# Fitting a nanobody to an S23 ribosomal protein

A surface that mixes hydrophobic and charged side chains poses a chemical problem: a binder must cover the nonpolar groups while leaving the polar ones with water or a suitable partner. Here that surface is a largely helical site on an S23 ribosomal protein from the bacterial candidate phyla.

The target sequence is: MFDFEQFPVYQKSEHYYAQALKILSNPKIDKNLKDQLKRASLSIVLNIAEGAGKYAKNDKKNFYVISKGSVNECVAILRILKIEGLIAEESFKVCYDLLLEIAKMLSGLINSMIQGDNRK

The starting nanobody is: QVQLVEYGGGSVQAGGYLRLSCVASGSTIRLDWMGWYRQAPGKERELVASIFDGGTKVYADSVKGRFTISRDNAKNTVYLQMNSLKPEDTAVYYCAAVSLEGPLKSYWGQGTQVTVSS

Predicted starting complex, target first:
Amino acid sequence: MFDFEQFPVYQKSEHYYAQALKILSNPKIDKNLKDQLKRASLSIVLNIAEGAGKYAKNDKKNFYVISKGSVNECVAILRILKIEGLIAEESFKVCYDLLLEIAKMLSGLINSMIQGDNRK
Amino acid sequence: QVQLVEYGGGSVQAGGYLRLSCVASGSTIRLDWMGWYRQAPGKERELVASIFDGGTKVYADSVKGRFTISRDNAKNTVYLQMNSLKPEDTAVYYCAAVSLEGPLKSYWGQGTQVTVSS
Repeated sequence: MFDFEQFPVYQKSEHYYAQALKILSNPKIDKNLKDQLKRASLSIVLNIAEGAGKYAKNDKKNFYVISKGSVNECVAILRILKIEGLIAEESFKVCYDLLLEIAKMLSGLINSMIQGDNRK
Repeated sequence: QVQLVEYGGGSVQAGGYLRLSCVASGSTIRLDWMGWYRQAPGKERELVASIFDGGTKVYADSVKGRFTISRDNAKNTVYLQMNSLKPEDTAVYYCAAVSLEGPLKSYWGQGTQVTVSS
């Protein structure tokens, strides 16, 4: 087992991705929105994994920043789907809560690397 | 190389309190994340509380307001103050840590039993 697979934020991002797949199974959702949500959701997972493998803290930080941006993108798309009446309130809340926790963890990682790299 | 050892587990009555500690030894490596997991019999392991090197904290909803995580970076020690304990808090509590110096490395303690009786 790779060490990054045991990292809590990675595990949470996979859990979110599994929930997002359930939403993506709805045939009424616009194909372009499905594609965007899938790409953004996968981007969260892959950038955490890639950052875990980097040696330099700035390189790691860059990937975690991209992952956090993808969290925001997922939230925005999910809110649009809710406005369009295409996801149940319960499904939205499950995904939203997971994304919020992922964002908090990513912010903690990013801040840790700023403190280690940059002292003012 | 890095070893994590938990202390402070035991049995208490409901409404009581416990303070867990976890000491990291065996290296000077920086532990960028430390946290506590728990696992009750027949249940999946769950993240209880997290603390990053910079002080950011994240808690599970089930323990928010009752548990407090803190760390002493100079001692490579993380603490979990558990107040207002409930029987459903009964579990083995595991300390975990992550180093981000180079490729990510993760470390786990052996676990300490916490039992809360009615």

All structures and outcomes here are computed predictions, untested by experiment. Residues are numbered sequentially along each chain, not by an antibody scheme. Each step mutates the parent sequence, which is replaced only when a variant scores above it.

## Step 1: T28N

T28N, in CDR1, leaves predicted binding about the same. Neither threonine nor asparagine keeps steady contact with the target, which probably explains the indifference.

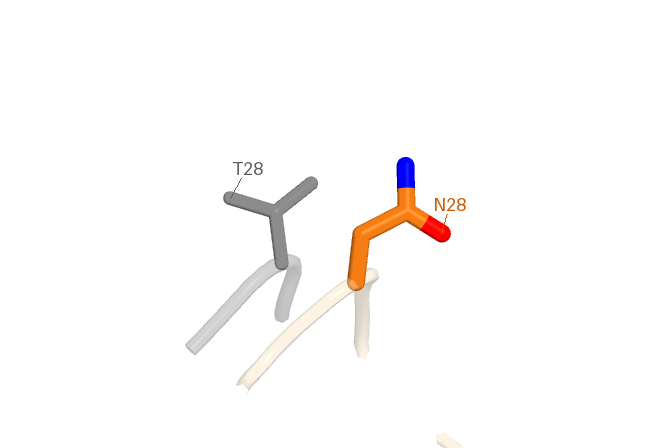
T28N, with the old side chain gray and the new one orange; target residues, blue in other close-ups, are too distant to appear. The close-ups each come from a single predicted structure, whose polar contacts are dashed; the text follows the consensus of the predictions, so the two can differ.

## Step 2: S106R

The CDR3 mutation S106R is predicted to weaken binding. Serine hydrogen-bonds to target D3. Arginine could in principle pair with that acid, but it cannot be placed reliably, so the cause is uncertain.

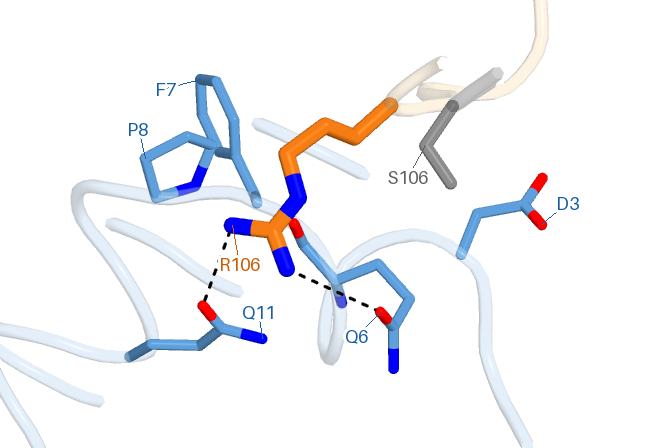
S106R with target D3, Q6, F7, P8 and Q11.

## Step 3: V58L

V58L, in CDR2, scores about level with the parent sequence. Valine rests against target E101 and K104, whereas the longer leucine meets K104 and M105, and binder R30 loses a hydrogen bond to the backbone of target S112. Contacts shift without evident gain.

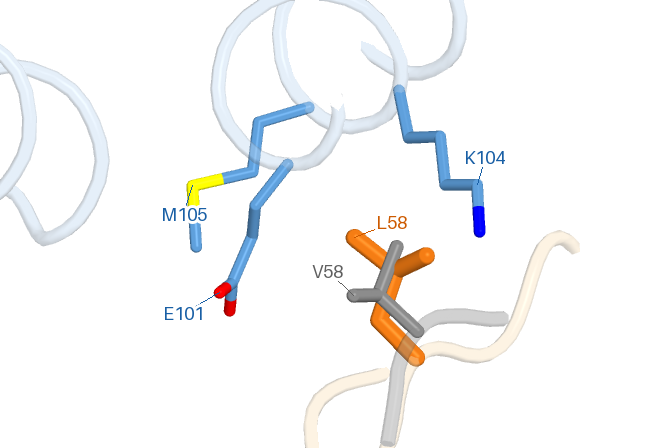
V58L with target E101, K104 and M105.

## Step 4: L100F

With L100F in CDR3, the nanobody is predicted to bind worse. Leucine fits against target K60 and M113, while phenylalanine's position is uncertain. A broad, rigid ring may suit this space poorly.

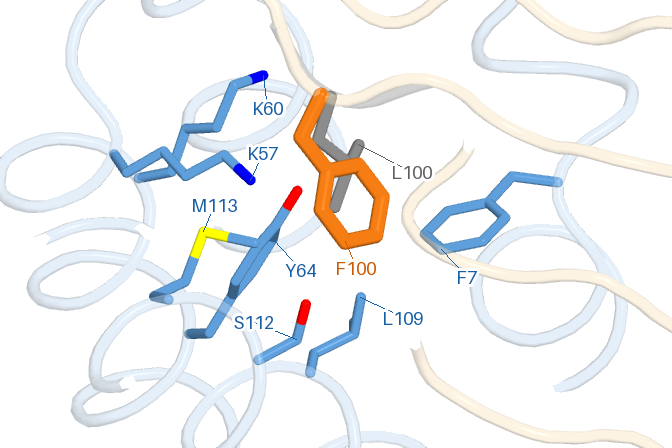
L100F among target residues including F7, K60, Y64 and M113.

## Step 5: G54T

G54T, in CDR2, makes little difference to predicted binding. Threonine leans on target Q115, which glycine only grazes. Binder D32 gains a salt bridge to target K57, binder L47 meets target P8, and binder D53 hydrogen-bonds to target S112, whose backbone loses its bond to binder R30. These contacts do not explain the flat outcome.

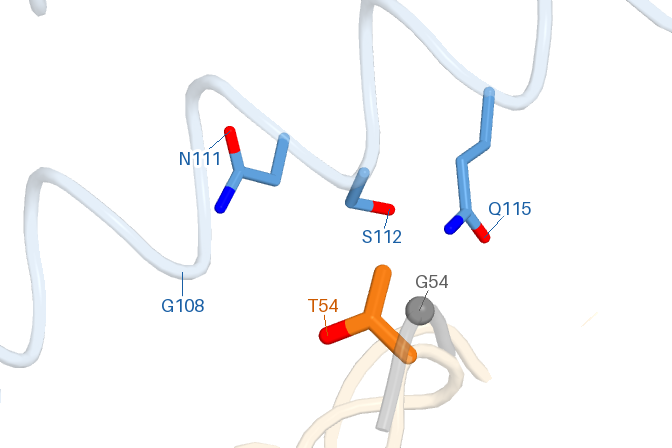
G54T with target G108, N111, S112 and Q115.

## Step 6: R30S

The CDR1 variant R30S is expected to bind about as well as the parent sequence. Arginine hydrogen-bonds to target S112 but lies near the like charge of target K57. Serine makes no lasting contact, and binder D32 gains a salt bridge to that lysine, so better electrostatics may offset lost hydrogen bonding.

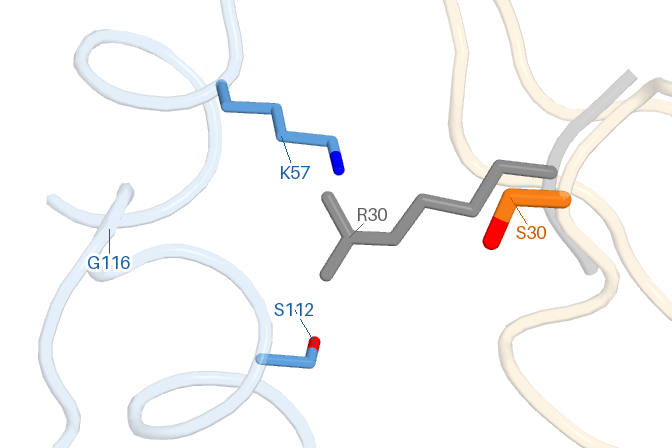
R30S with target K57, S112 and G116.

## Step 7: G102A

G102A, in CDR3, scores below the parent sequence. The glycine backbone hydrogen-bonds to target K60, while alanine has no dependable placement. The loop may need a conformation that glycine adopts more easily.

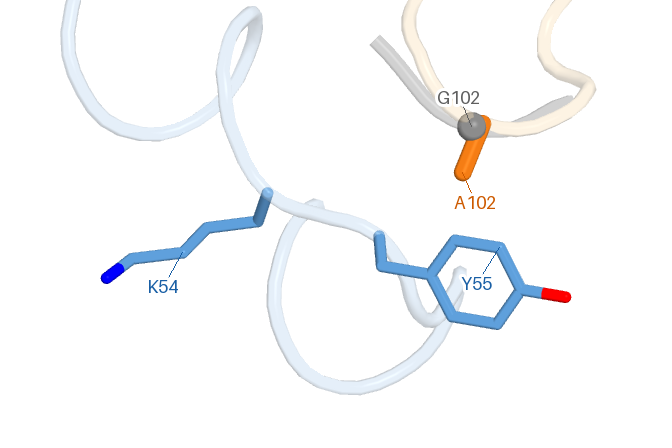
G102A with target K54 and Y55.

## Step 8: K105H

Predicted binding holds steady with K105H in CDR3. Lysine only brushes target D3, so there is probably little to lose, although histidine's position is unresolved.

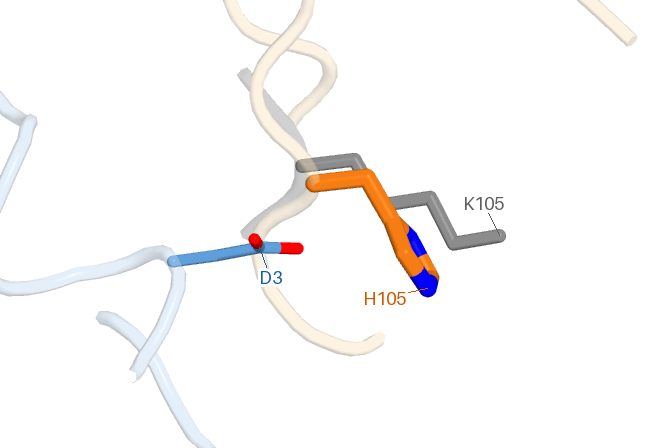
K105H with target D3.

## Step 9: F52L

F52L, in CDR2, is predicted to leave binding about unchanged. Phenylalanine covers target M105, G108 and L109. Leucine might serve the same nonpolar patch, but its placement is too uncertain to tell.

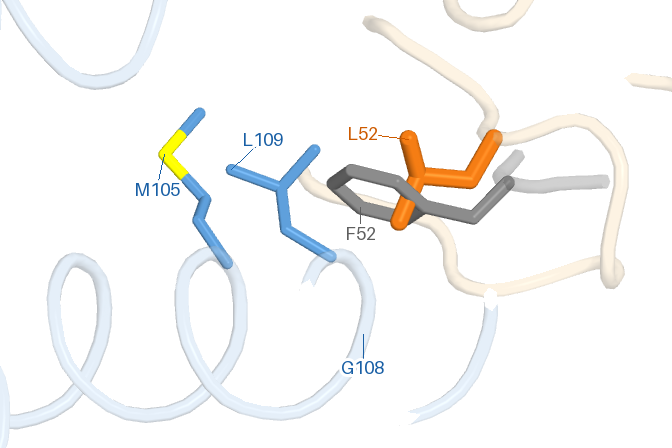
F52L with target M105, G108 and L109.

## Step 10: P103S

The CDR3 variant P103S is expected to be a weaker binder. Proline lies against target Y55, and serine cannot be located with confidence. Losing the ring plausibly costs both nonpolar contact and loop rigidity. The starting nanobody remains the parent sequence.

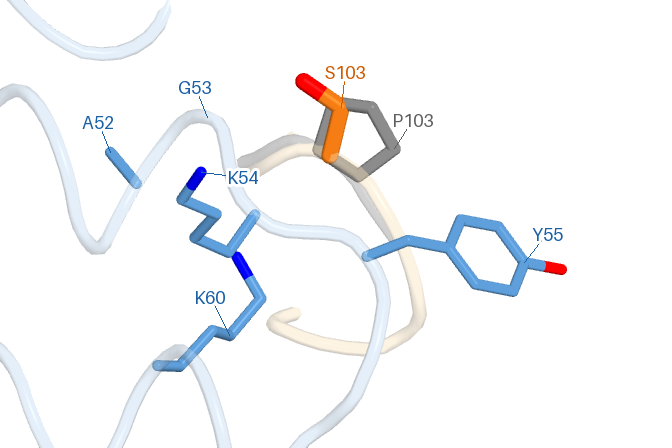
P103S with target A52, G53, K54, Y55 and K60.

## Step 11: S106I

S106I, in CDR3, is predicted to strengthen binding greatly. Where serine offers only a hydrogen bond to target D3, isoleucine bonds to D3 through its backbone and packs against target D3 and Q6. A branched nonpolar side chain may cover their carbon atoms better than small serine or long, charged arginine.

Binder D32 also pairs with target K57, and binder L47 meets target P8, though both contacts arise in step 5 without net benefit. S106I joins the parent sequence.

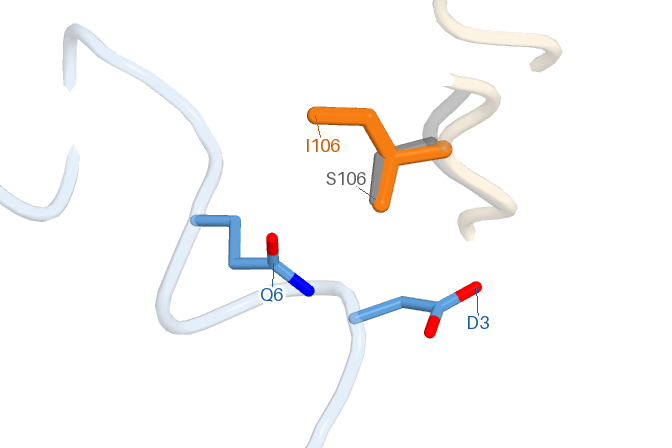
S106I with target D3 and Q6.

## Step 12: T56K

T56K, in CDR2, scores far below the new parent sequence. Threonine sits against target G108, and lysine extends the contact to target S107. Binder Y37 reaches target P8, while binder V58 loses the contact it now has with target M105. A long, positive side chain may be hard to accommodate near target K104.

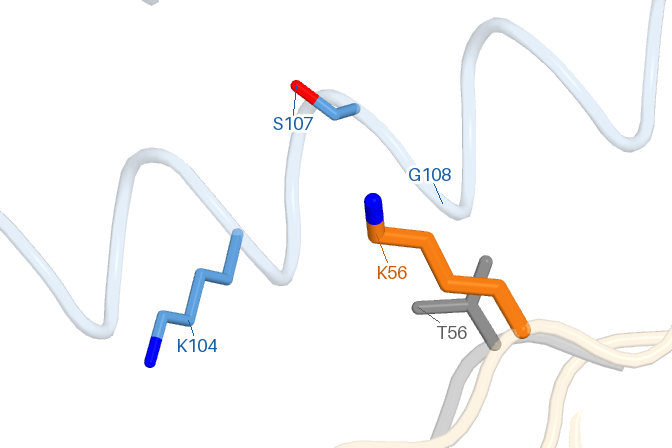
T56K with target K104, S107 and G108.

## Step 13: T56A

At the same position, the T56A variant is predicted to bind worse. Alanine gives up the contact with target G108 and makes no steady replacement. Together with the lysine result, this suggests that threonine's intermediate size suits the helix surface.

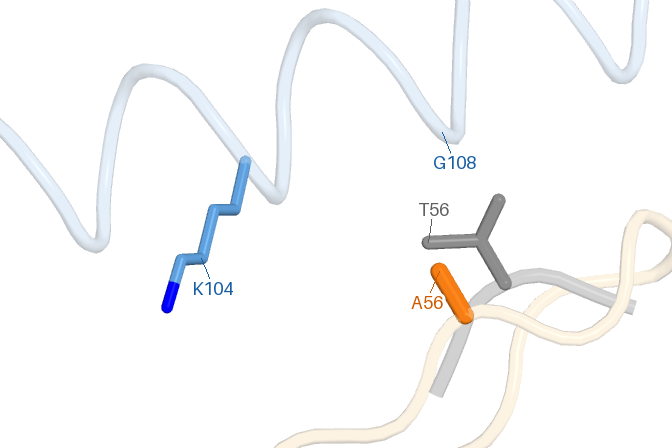
T56A with target K104 and G108.

## Step 14: V58D

With V58D in CDR2, the nanobody is predicted to bind better. Valine's packing against target E101 and M105 gives way to an aspartate near the like charge of that glutamate, so local contacts do not explain the gain. Elsewhere, binder D53 acquires a hydrogen bond to target S112 and binder T56 leaves target G108, perhaps reflecting a shift of the loop. V58D is carried forward.

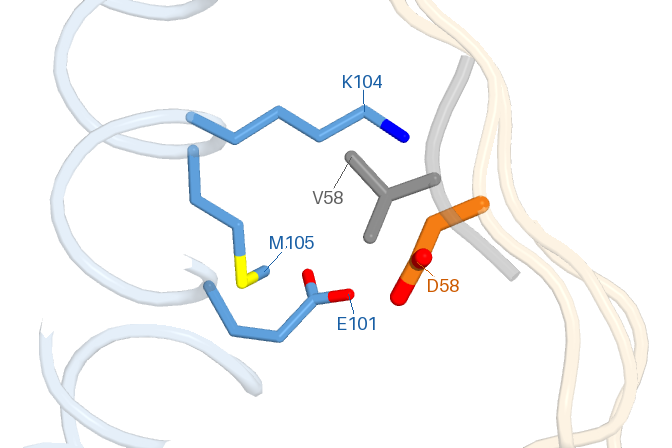
V58D with target E101, K104 and M105.

## Step 15: K57S

K57S, in the binder's CDR2, scores on a par with the parent sequence and is not kept. Both residues hydrogen-bond to target K104 through their backbone, which probably makes this exchange unimportant.

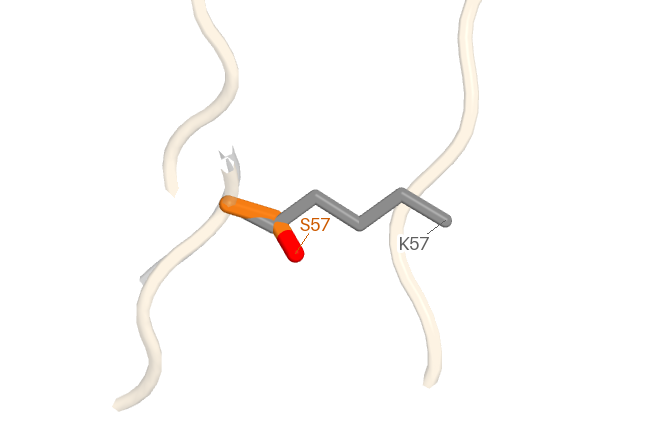
The binder mutation K57S, with no target residue near enough to draw.

## Step 16: D53G

The CDR2 variant D53G is expected to be a much weaker binder. Aspartate hydrogen-bonds to target S112, whereas glycine scarcely reaches target S112 and Q115. The lost bond, and perhaps a looser loop, seem to outweigh the accompanying separation of binder R30 from the like-charged target R119.

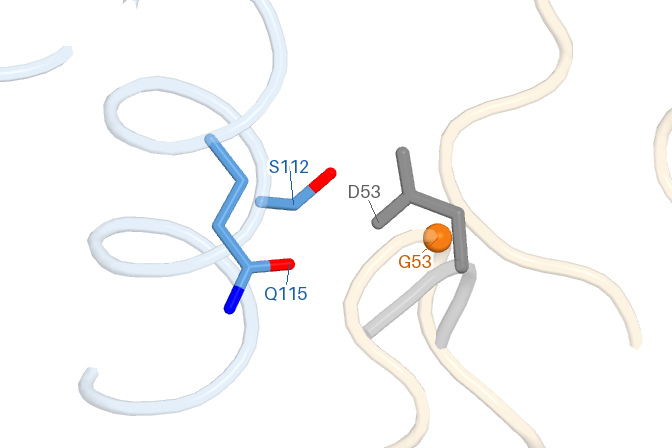
D53G with target S112 and Q115.

## Step 17: D32N

D32N, in CDR1, scores far above the parent sequence and is kept. By now the aspartate hydrogen-bonds to target S112, and asparagine does the same. Binder R30 gains a hydrogen bond to the backbone of target Q115 and is no longer close to target R119, while binder T56 returns to target G108. A neutral amide may preserve the bond while shedding water more cheaply than a carboxylate.

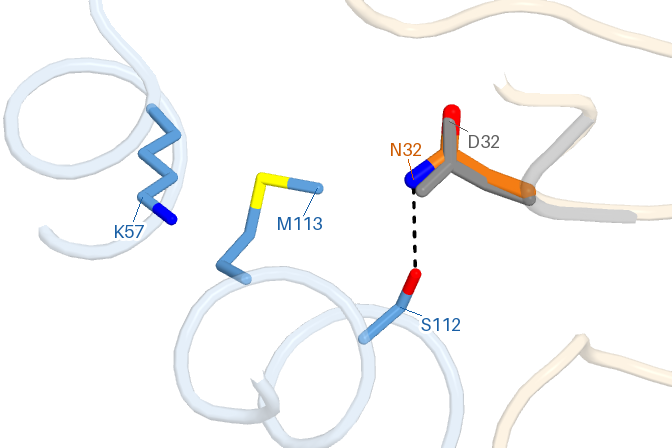
D32N with target K57, S112 and M113.

## The resulting nanobody

The best design is D32N+V58D+S106I, which is predicted to bind far better than the starting nanobody, with a confidently modelled interface.

Its sequence is: QVQLVEYGGGSVQAGGYLRLSCVASGSTIRLNWMGWYRQAPGKERELVASIFDGGTKDYADSVKGRFTISRDNAKNTVYLQMNSLKPEDTAVYYCAAVSLEGPLKIYWGQGTQVTVSS

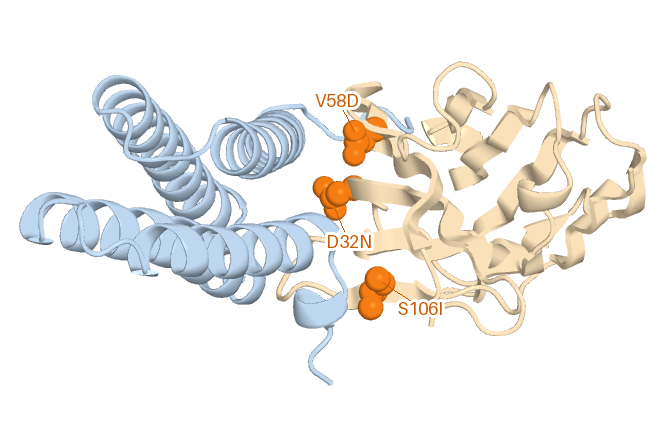
The final complex, with the target pale blue, the binder pale orange and the side chains of D32N+V58D+S106I as orange spheres.

## What this target wants from a binder

The predictions favor a largely nonpolar CDR3. Binder L100 lies against target K60 and M113, binder P103 against target Y55, and binder I106 against target D3 and Q6, with glycine preferred to alanine at binder position 102. Binder W33, V98 and L104 gather around target F7, although no mutation tests them. Binder F52 covers target M105 and L109, where leucine may also serve.

Around target S112, the predictions favor hydrogen-bonding side chains on the binder: neutral asparagine at 32 and aspartate at 53. In the binder's CDR2 they also prefer threonine at 56 and, for unclear reasons, aspartate at 58.

The binder mutations tried at 28, 30, 54, 57 and 105 have little predicted effect. The predictions disfavor long, positive side chains at 56 or 106, phenylalanine at 100, trimming D53 or T56, and disturbing the glycine–proline pair at 102 and 103.